Student: The target is a CARD domain-containing protein from Percomorphaceae: MEEKKLFSVRKEFINRVSTSVLKDLLDVLLQERVINSGEMEDIQAMPRTEKASALIDMVLRKGQLACKILIDAFCKQDPFLSEWLQLKTQR

The starting nanobody is: DVQLVESGGGLVQPGGSLRLSCAASGFTFSRYAMGWFRQAPGKEREFIGAILRFAGWTYYAISERGRFTISRDNSKNTLYLQMNSLRPEDTAVYYCAADENPLNLENNSSEVDYWGQGTLVTVSS

Structure prediction before any mutation:
């Protein structure tokens, strides 16, 4: 399940995701309507140290498709970290 | 005046293939996530999968084992469902749907903006 897969990497995502990748992930999620502008603004208002956890936890609450979209976006934006975390997704 | 019109349904033998089309009009097709659903006789409507509006990524809610492929052509305002290796259990009315939020297609179908009228697929053995 995509939610379980995303949760399994939660701590490493928070610790290792770069600021530029995080910004790119937020942009993809907003463009695809997985998050709305209010949710984007809420996360962007947070201290830098809290943004990654806020993003991943919000997506985990949104269900399987949201989790898959974040995983796919992350794999595209940071292929090395995502491969290291074994996030490569099959259909 | 929004319309989603499915076509391509019909009678097919087990192991056969069909491609369904969903022609859209009356809204900006490229701004919508699109999905396919089906409803077998006596069953609840079932989400098959969706395709995103910008990235074009697809998601399949049922383990179809790669038998079904969703695609879209924004220049023709058309959504497609390619179905291969069809089985009698695939017999259903197939519906296309549109919503700006793909999460509504998966998890909140009562809030989906637009529905087609359906096309019947019969897989006879």
């Amino acid at each position: 399940m995509e939610e379980k897969k995303l949760f399994s990497v939660r701590k490493e995502f928070i610790n290792r995701v770069s600021t530029s990748v995080l910004k790119d992930l937020l942009d993809v999620l907003l463009q695809e309507r997985v998050i709305n502008s209010g949710e984007m603004e809420d996360i962007q208002a947070m201290p830098r140290t809290e943004k990654a956890s806020a993003l991943i936890d919000m997506v985990l609450r949104k269900g399987q498709l949201a989790c898959k979209i974040l995983i796919d976006a992350f794999c595209k934006q940071d292929p090395f970290l995502s491969e290291w975390l074994q996030l490569k997704t099959q259909r | 005046d929004v319309q989603l019109v499915e076509s391509g349904g019909g009678l097919v033998q087990p192991g056969g293939s069909l491609r369904l089309s969903c022609a859209a009009s009356g809204f900006t097709f490229s701004r919508y996530a699109m999905g396919w659903f089906r409803q077998a006789p006596g069953k609840e409507r079932e989400f098959i999968g969706a395709i995103l509006r910008f990235a074009g990524w697809t998601y399949y809610a049922i383990s179809e084992r790669g038998r079904f492929t969703i695609s879209r052509d924004n220049s023709k305002n058309t959504l497609y469902l390619q179905m291969n290796s069809l089985r009698p259990e695939d017999t259903a009315v197939y519906y296309c749907a549109a919503d700006e939020n793909p999460l509504n297609l998966e998890n909140n179908s009562s809030e989906v903006d637009y529905w087609g009228q359906g096309t019947l697929v019969t897989v006879s053995s």

Tutor: All structures and binding effects here come from computation, not measurement.

Student: The first round changes the binder's A to N at position 55, numbering sequentially along each chain. A55, in CDR2, hydrogen-bonds through its backbone to target E32. Does the mutation raise, lower or preserve predicted binding?

Tutor: It raises it greatly, making this the baseline. N55 keeps the backbone bond and adds side-chain hydrogen bonds to target E32 and K76. An amide can both donate and accept, which probably suits this acid and base. Binder W57, Y59 and P102 also gain contacts with target K76, E2 and R33, respectively.

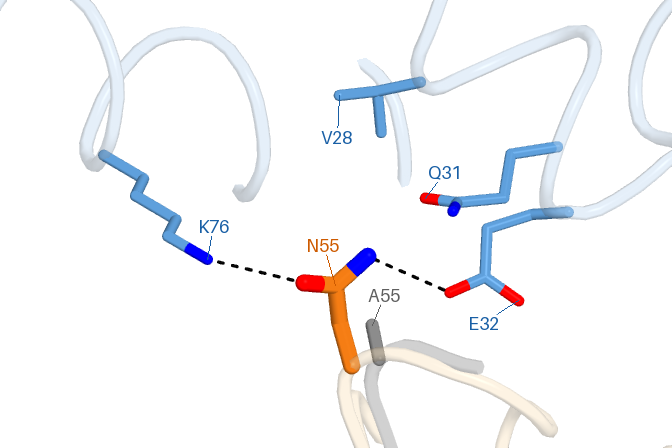
A to N at position 55, with the old side chain gray, the new one orange, and target V28, Q31, E32 and K76 blue. The close-ups each come from a single predicted structure, whose polar contacts are dashed; the discussion ignores those that don't recur across predictions.

Student: Next is R to D at position 53 in CDR2. R53 bonds to the backbone of target Q31, uses its own backbone to bond to E32, and lies against the similarly charged R33. Does this favour binding or disfavour it?

Tutor: The prediction strongly disfavours it, so R53 stays. No reliable binding arrangement emerges. Aspartate might seem a natural partner for target R33, but there are no contacts to explain the result.

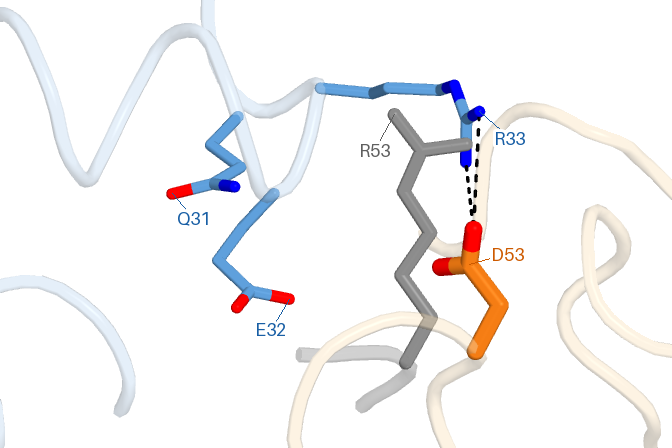
R to D at position 53, with target Q31, E32 and R33.

Student: This round pairs F to G at position 54 with W to F at position 57, both in CDR2. F54 touches target Q31 and E32, while W57 covers target V28, I69, D72, A73 and K76. Does the variant lose affinity?

Tutor: Yes, much of the predicted affinity is lost, and the binder's placement becomes uncertain. Both mutations remove packing surface, a plausible cause, but this round cannot separate their effects.

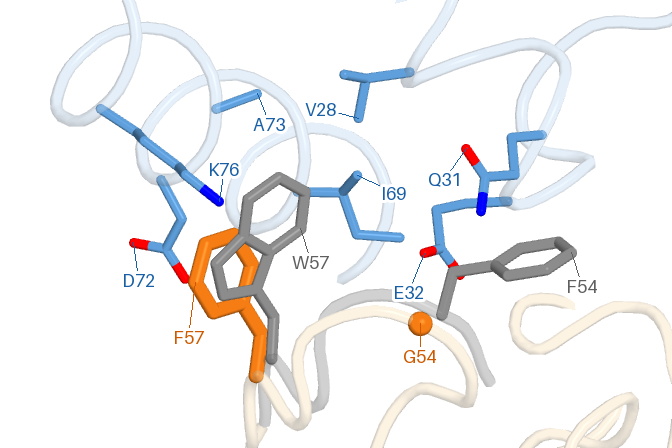
F to G at position 54 and W to F at position 57, with target V28, Q31, E32, I69, D72, A73 and K76.

Student: Now come R to A at position 53, beside target Q31, E32 and R33, and G to D at position 56, a CDR2 site without lasting contact. Should I expect a boost?

Tutor: Yes, a boost is predicted, and both join the baseline. A53 retains the backbone bond to target E32, and D56 finds no steady partner. Target R33 loses binder P102 and now has binder R31 nearby. Removing R53's positive charge may ease repulsion, though neither mutation can be credited alone.

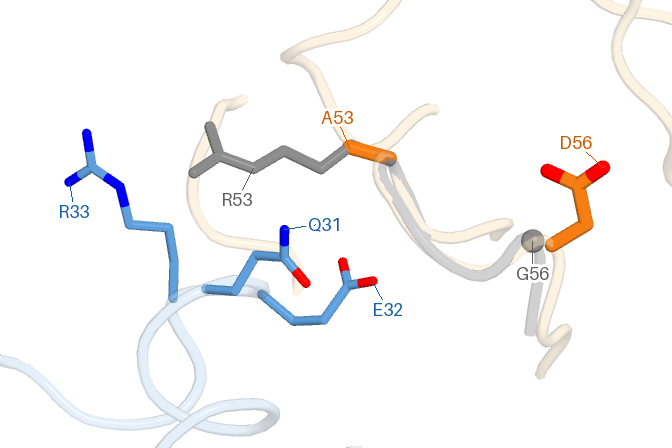
R to A at position 53 and G to D at position 56, with target Q31, E32 and R33.

Student: N107 in CDR3 only grazes target K62 and G63. Weaker or stronger: the binder with N to Q at position 107?

Tutor: Stronger in the model, and it becomes the baseline. Q107 hydrogen-bonds to the backbone of target K62, probably because the extra methylene brings its amide within reach. Binder P102 regains target R33, while binder L103 loses target V34.

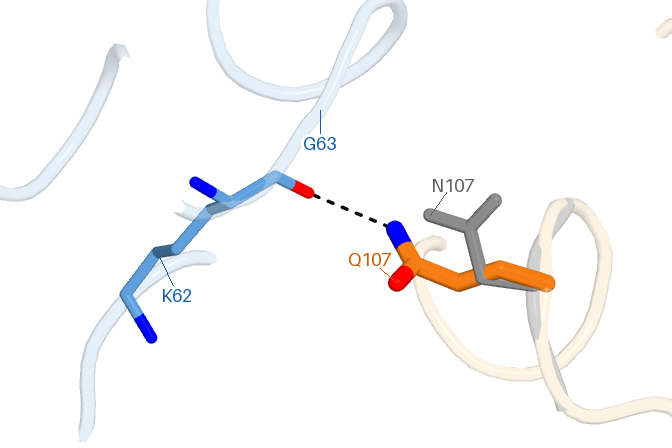
N to Q at position 107, with target K62 and G63.

Student: R31 in CDR1 has no persistent contact. Which better describes the variant with R to E at position 31: a stronger binder than the baseline, or a weaker one?

Tutor: Neither; it is predicted to bind about equally, so R31 stays. E31 also lacks a stable partner, which may be why reversing the charge matters so little.

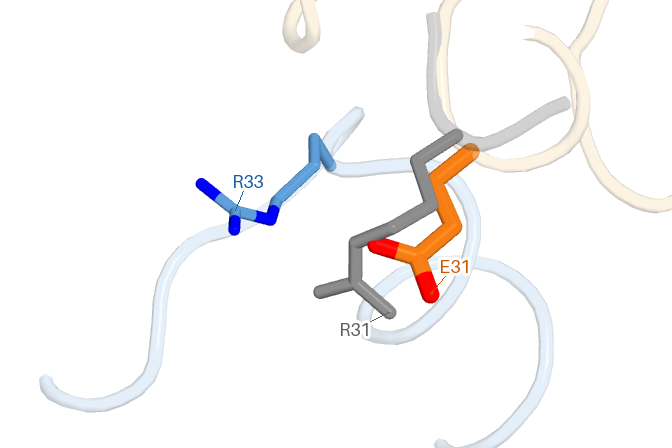
R to E at position 31, with target R33.

Student: F54 rests against target Q31 and E32, with a backbone bond to E32. Does F to G at position 54, on its own, raise, lower or preserve binding?

Tutor: It lowers predicted binding sharply. G54 keeps the backbone bond, but the packing disappears. The ring seems important, and glycine may also loosen the loop. This mutation could account for the earlier paired loss, leaving the effect of F57 unknown.

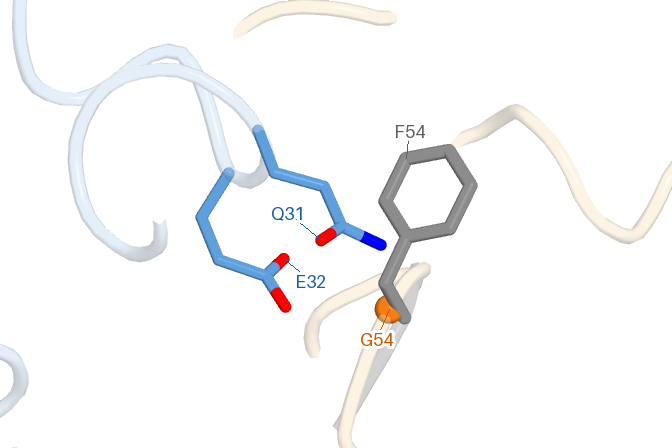
F to G at position 54, with target Q31 and E32.

Student: Y59 in CDR2 contacts target E2, Q64, L65 and K68. Does Y to H at position 59 favour binding or disfavour it?

Tutor: It heavily disfavours modelled binding. H59 holds target Q64 and L65 but loses E2 and K68, suggesting that the smaller ring cannot span the patch. Binder N55 also loses its bond to target K76, and binder P102 leaves target R33 and L65. New contacts from binder I62 and L103 to target M1 and V34 apparently cannot compensate.

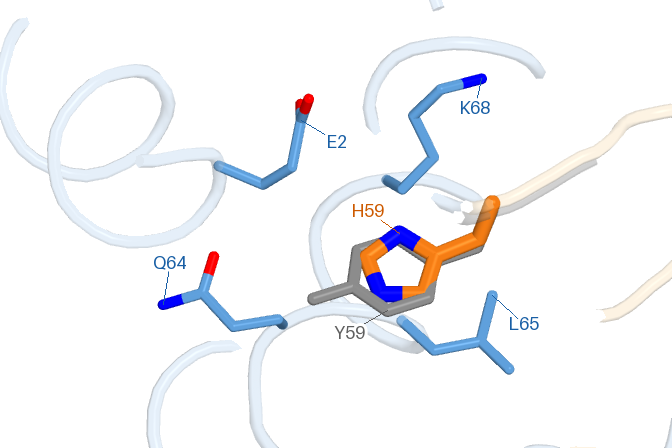
Y to H at position 59, with target E2, Q64, L65 and K68.

Student: L103 in CDR3 nestles against target K62, L65 and A66. Does the variant with L to Y at position 103 lose affinity?

Tutor: Yes, a large loss is predicted, with no dependable structure for the complex. A bulky ring with a polar tip may not fit where leucine does.

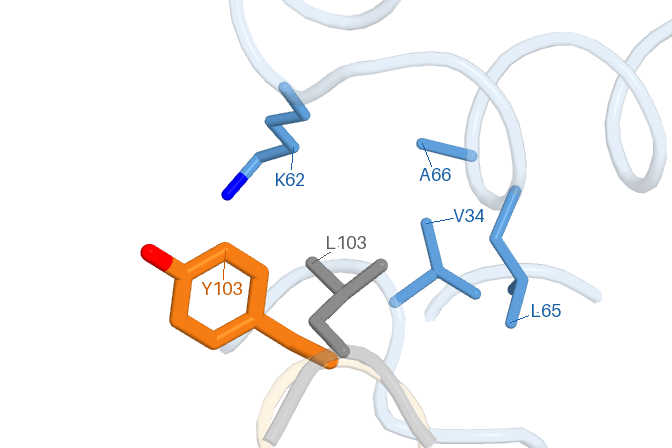
L to Y at position 103, overlaid on the baseline's pose, with target V34, K62, L65 and A66.

Student: Back to Y59, which spans target E2, Q64, L65 and K68. Should I expect Y to N at position 59 to boost binding?

Tutor: No, expect a steep decline. The model cannot place this binder reliably. As with histidine, the shorter side chain probably lacks tyrosine's reach and packing surface.

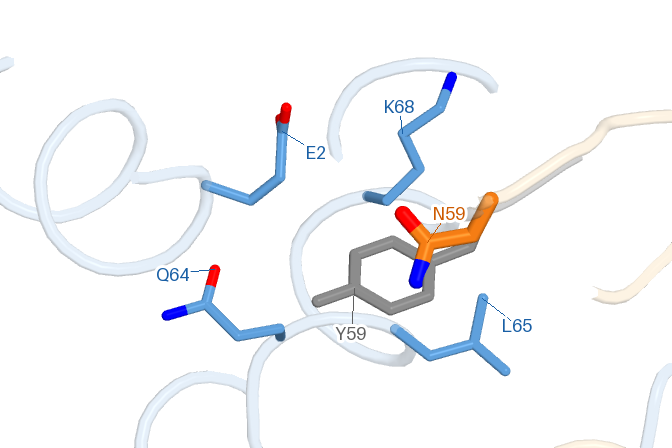
Y to N at position 59, with target E2, Q64, L65 and K68.

Student: W57 lies across target V28, I69, D72, A73 and K76. Weaker or stronger: the binder with W to V at position 57?

Tutor: Weaker, by prediction. V57 touches only target K68 and D72. Binder A53, N55 and T58 lose hydrogen bonds to target E32, K76 and K68, respectively. Tryptophan's broad ring may both cover these helices and position its neighbours.

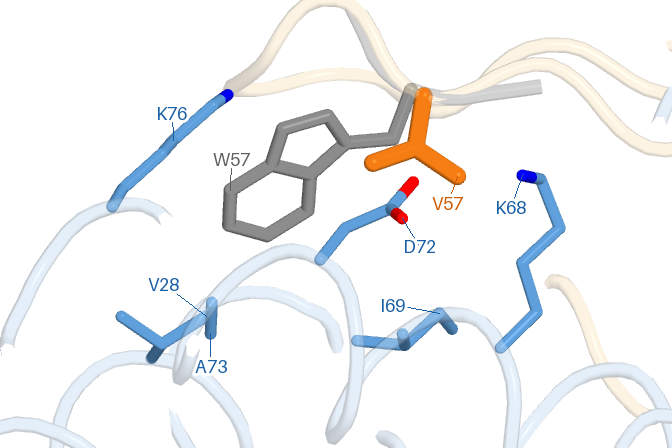
W to V at position 57, with target V28, K68, I69, D72, A73 and K76.

Student: P102 in CDR3 touches target R33 and L65. With P to Q at position 102, is this a stronger binder than the baseline, or a weaker one?

Tutor: A much weaker one is predicted, and its contacts cannot be assigned with confidence. Proline's rigid ring may hold CDR3 in a shape that flexible glutamine does not maintain.

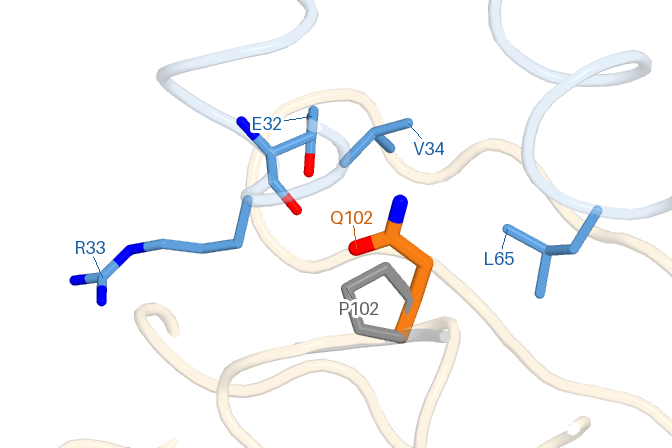
P to Q at position 102, overlaid on the baseline's pose, with target E32, R33, V34 and L65.

Student: Consider L to G at position 103, where leucine meets target K62, L65 and A66. Does that raise, lower or preserve binding?

Tutor: It lowers computed binding greatly, leaving no clear docking arrangement. Glycine removes the hydrophobic side chain altogether. Taken with the tyrosine result, this suggests the site prefers something of leucine's size and shape.

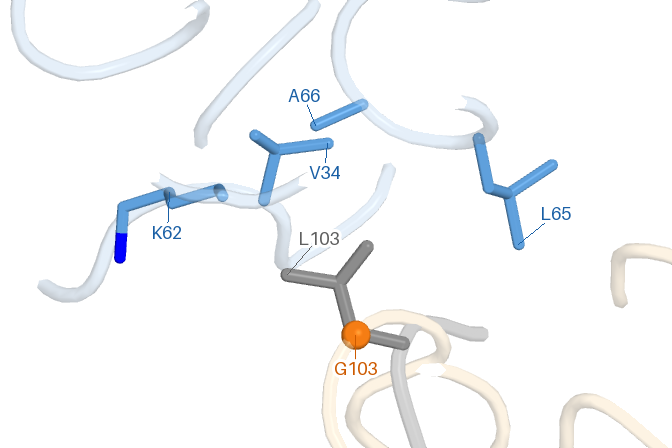
L to G at position 103, with target V34, K62, L65 and A66.

Student: N55 hydrogen-bonds to target E32 and K76. Does N to Y at position 55 favour binding or disfavour it?

Tutor: Neither, it seems from the prediction, so N55 stays. Y55 keeps the backbone bond to target E32 and lies against V28, E32 and K76. That packing may offset the lost side-chain bonds, even though binder W57 loses target I69 and binder P102 loses target R33 and L65.

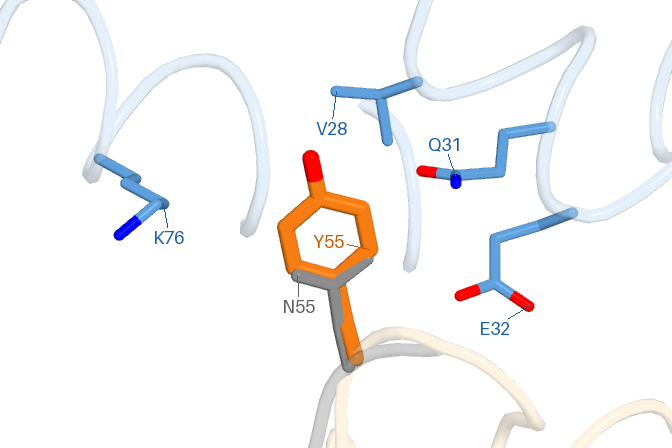
N to Y at position 55, with target V28, Q31, E32 and K76.

Student: Take W to A at position 57, where tryptophan covers target V28, I69, D72, A73 and K76. Does this variant lose affinity?

Tutor: Yes, predicted affinity falls steeply. A57 merely brushes target D72, while binder N55 loses its bond to target K76 and binder P102 parts from target R33. Valine's milder loss fits the idea that side-chain surface matters here.

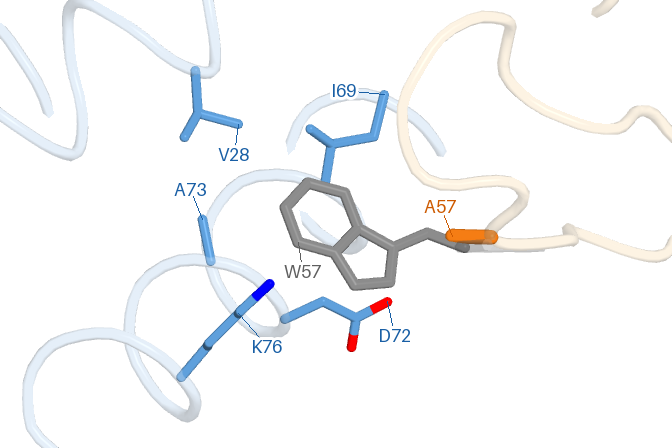
W to A at position 57, with target V28, I69, D72, A73 and K76.

Student: Binder R31 still has no steady partner. Should I expect R to D at position 31 to boost binding?

Tutor: No, expect essentially no change, and the baseline stands. D31 makes no lasting contact either, so this position probably contributes little.

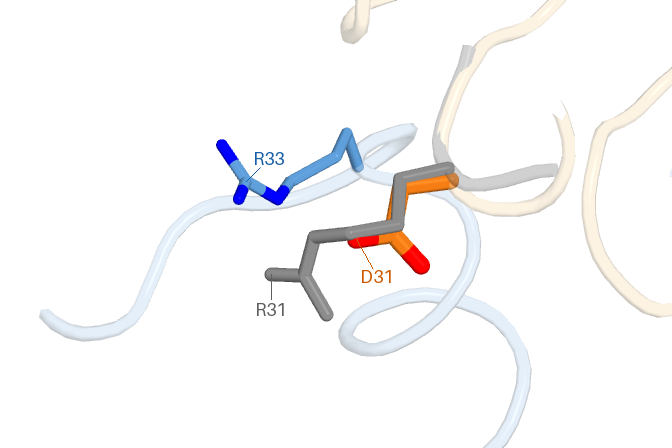
R to D at position 31, with target R33.

Student: Which design ranks best overall?

Tutor: The one carrying A53, N55, D56 and Q107, which has a confidently modelled interface and is predicted to bind far better than the start: DVQLVESGGGLVQPGGSLRLSCAASGFTFSRYAMGWFRQAPGKEREFIGAILAFNDWTYYAISERGRFTISRDNSKNTLYLQMNSLRPEDTAVYYCAADENPLNLEQNSSEVDYWGQGTLVTVSS

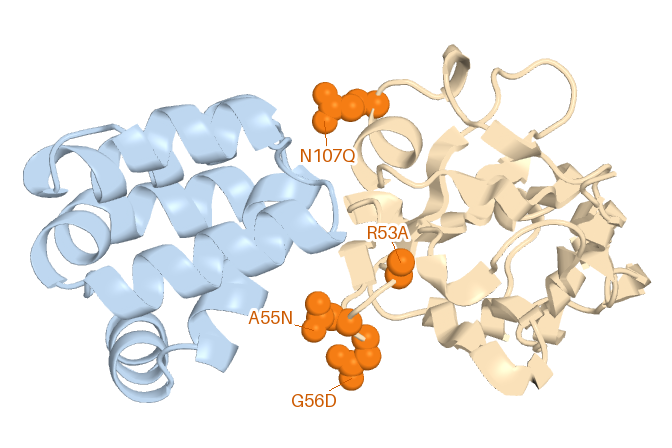
The whole final complex, with the target pale blue, the binder pale orange and side chains that differ from the start as orange spheres.

Student: What does this target want from a binder?

Tutor: The predictions favour large aromatics in CDR2: F54 against target Q31 and E32, W57 across the helical patch around I69 and A73, and Y59 reaching from E2 to K68. The binder's backbone at positions 53 to 55 hydrogen-bonds to target E32. Position 55 can use either an amide that bonds to target E32 and K76 or a tyrosine that lies against them. Alanine suits position 53, at least alongside D56.

In CDR3, they favour rigid P102 and medium-sized, hydrophobic L103 around target L65, plus Q107 reaching the backbone of target K62. Binder E100 and R65 form salt bridges with target R33 and E2, and binder E106 bonds to the backbone of target Q64 and L65, although no round tests these.

The predictions argue against shrinking the aromatics, putting aspartate at 53, or swapping P102 for glutamine or L103 for glycine or tyrosine. Reversing the charge at binder position 31 offers no expected gain.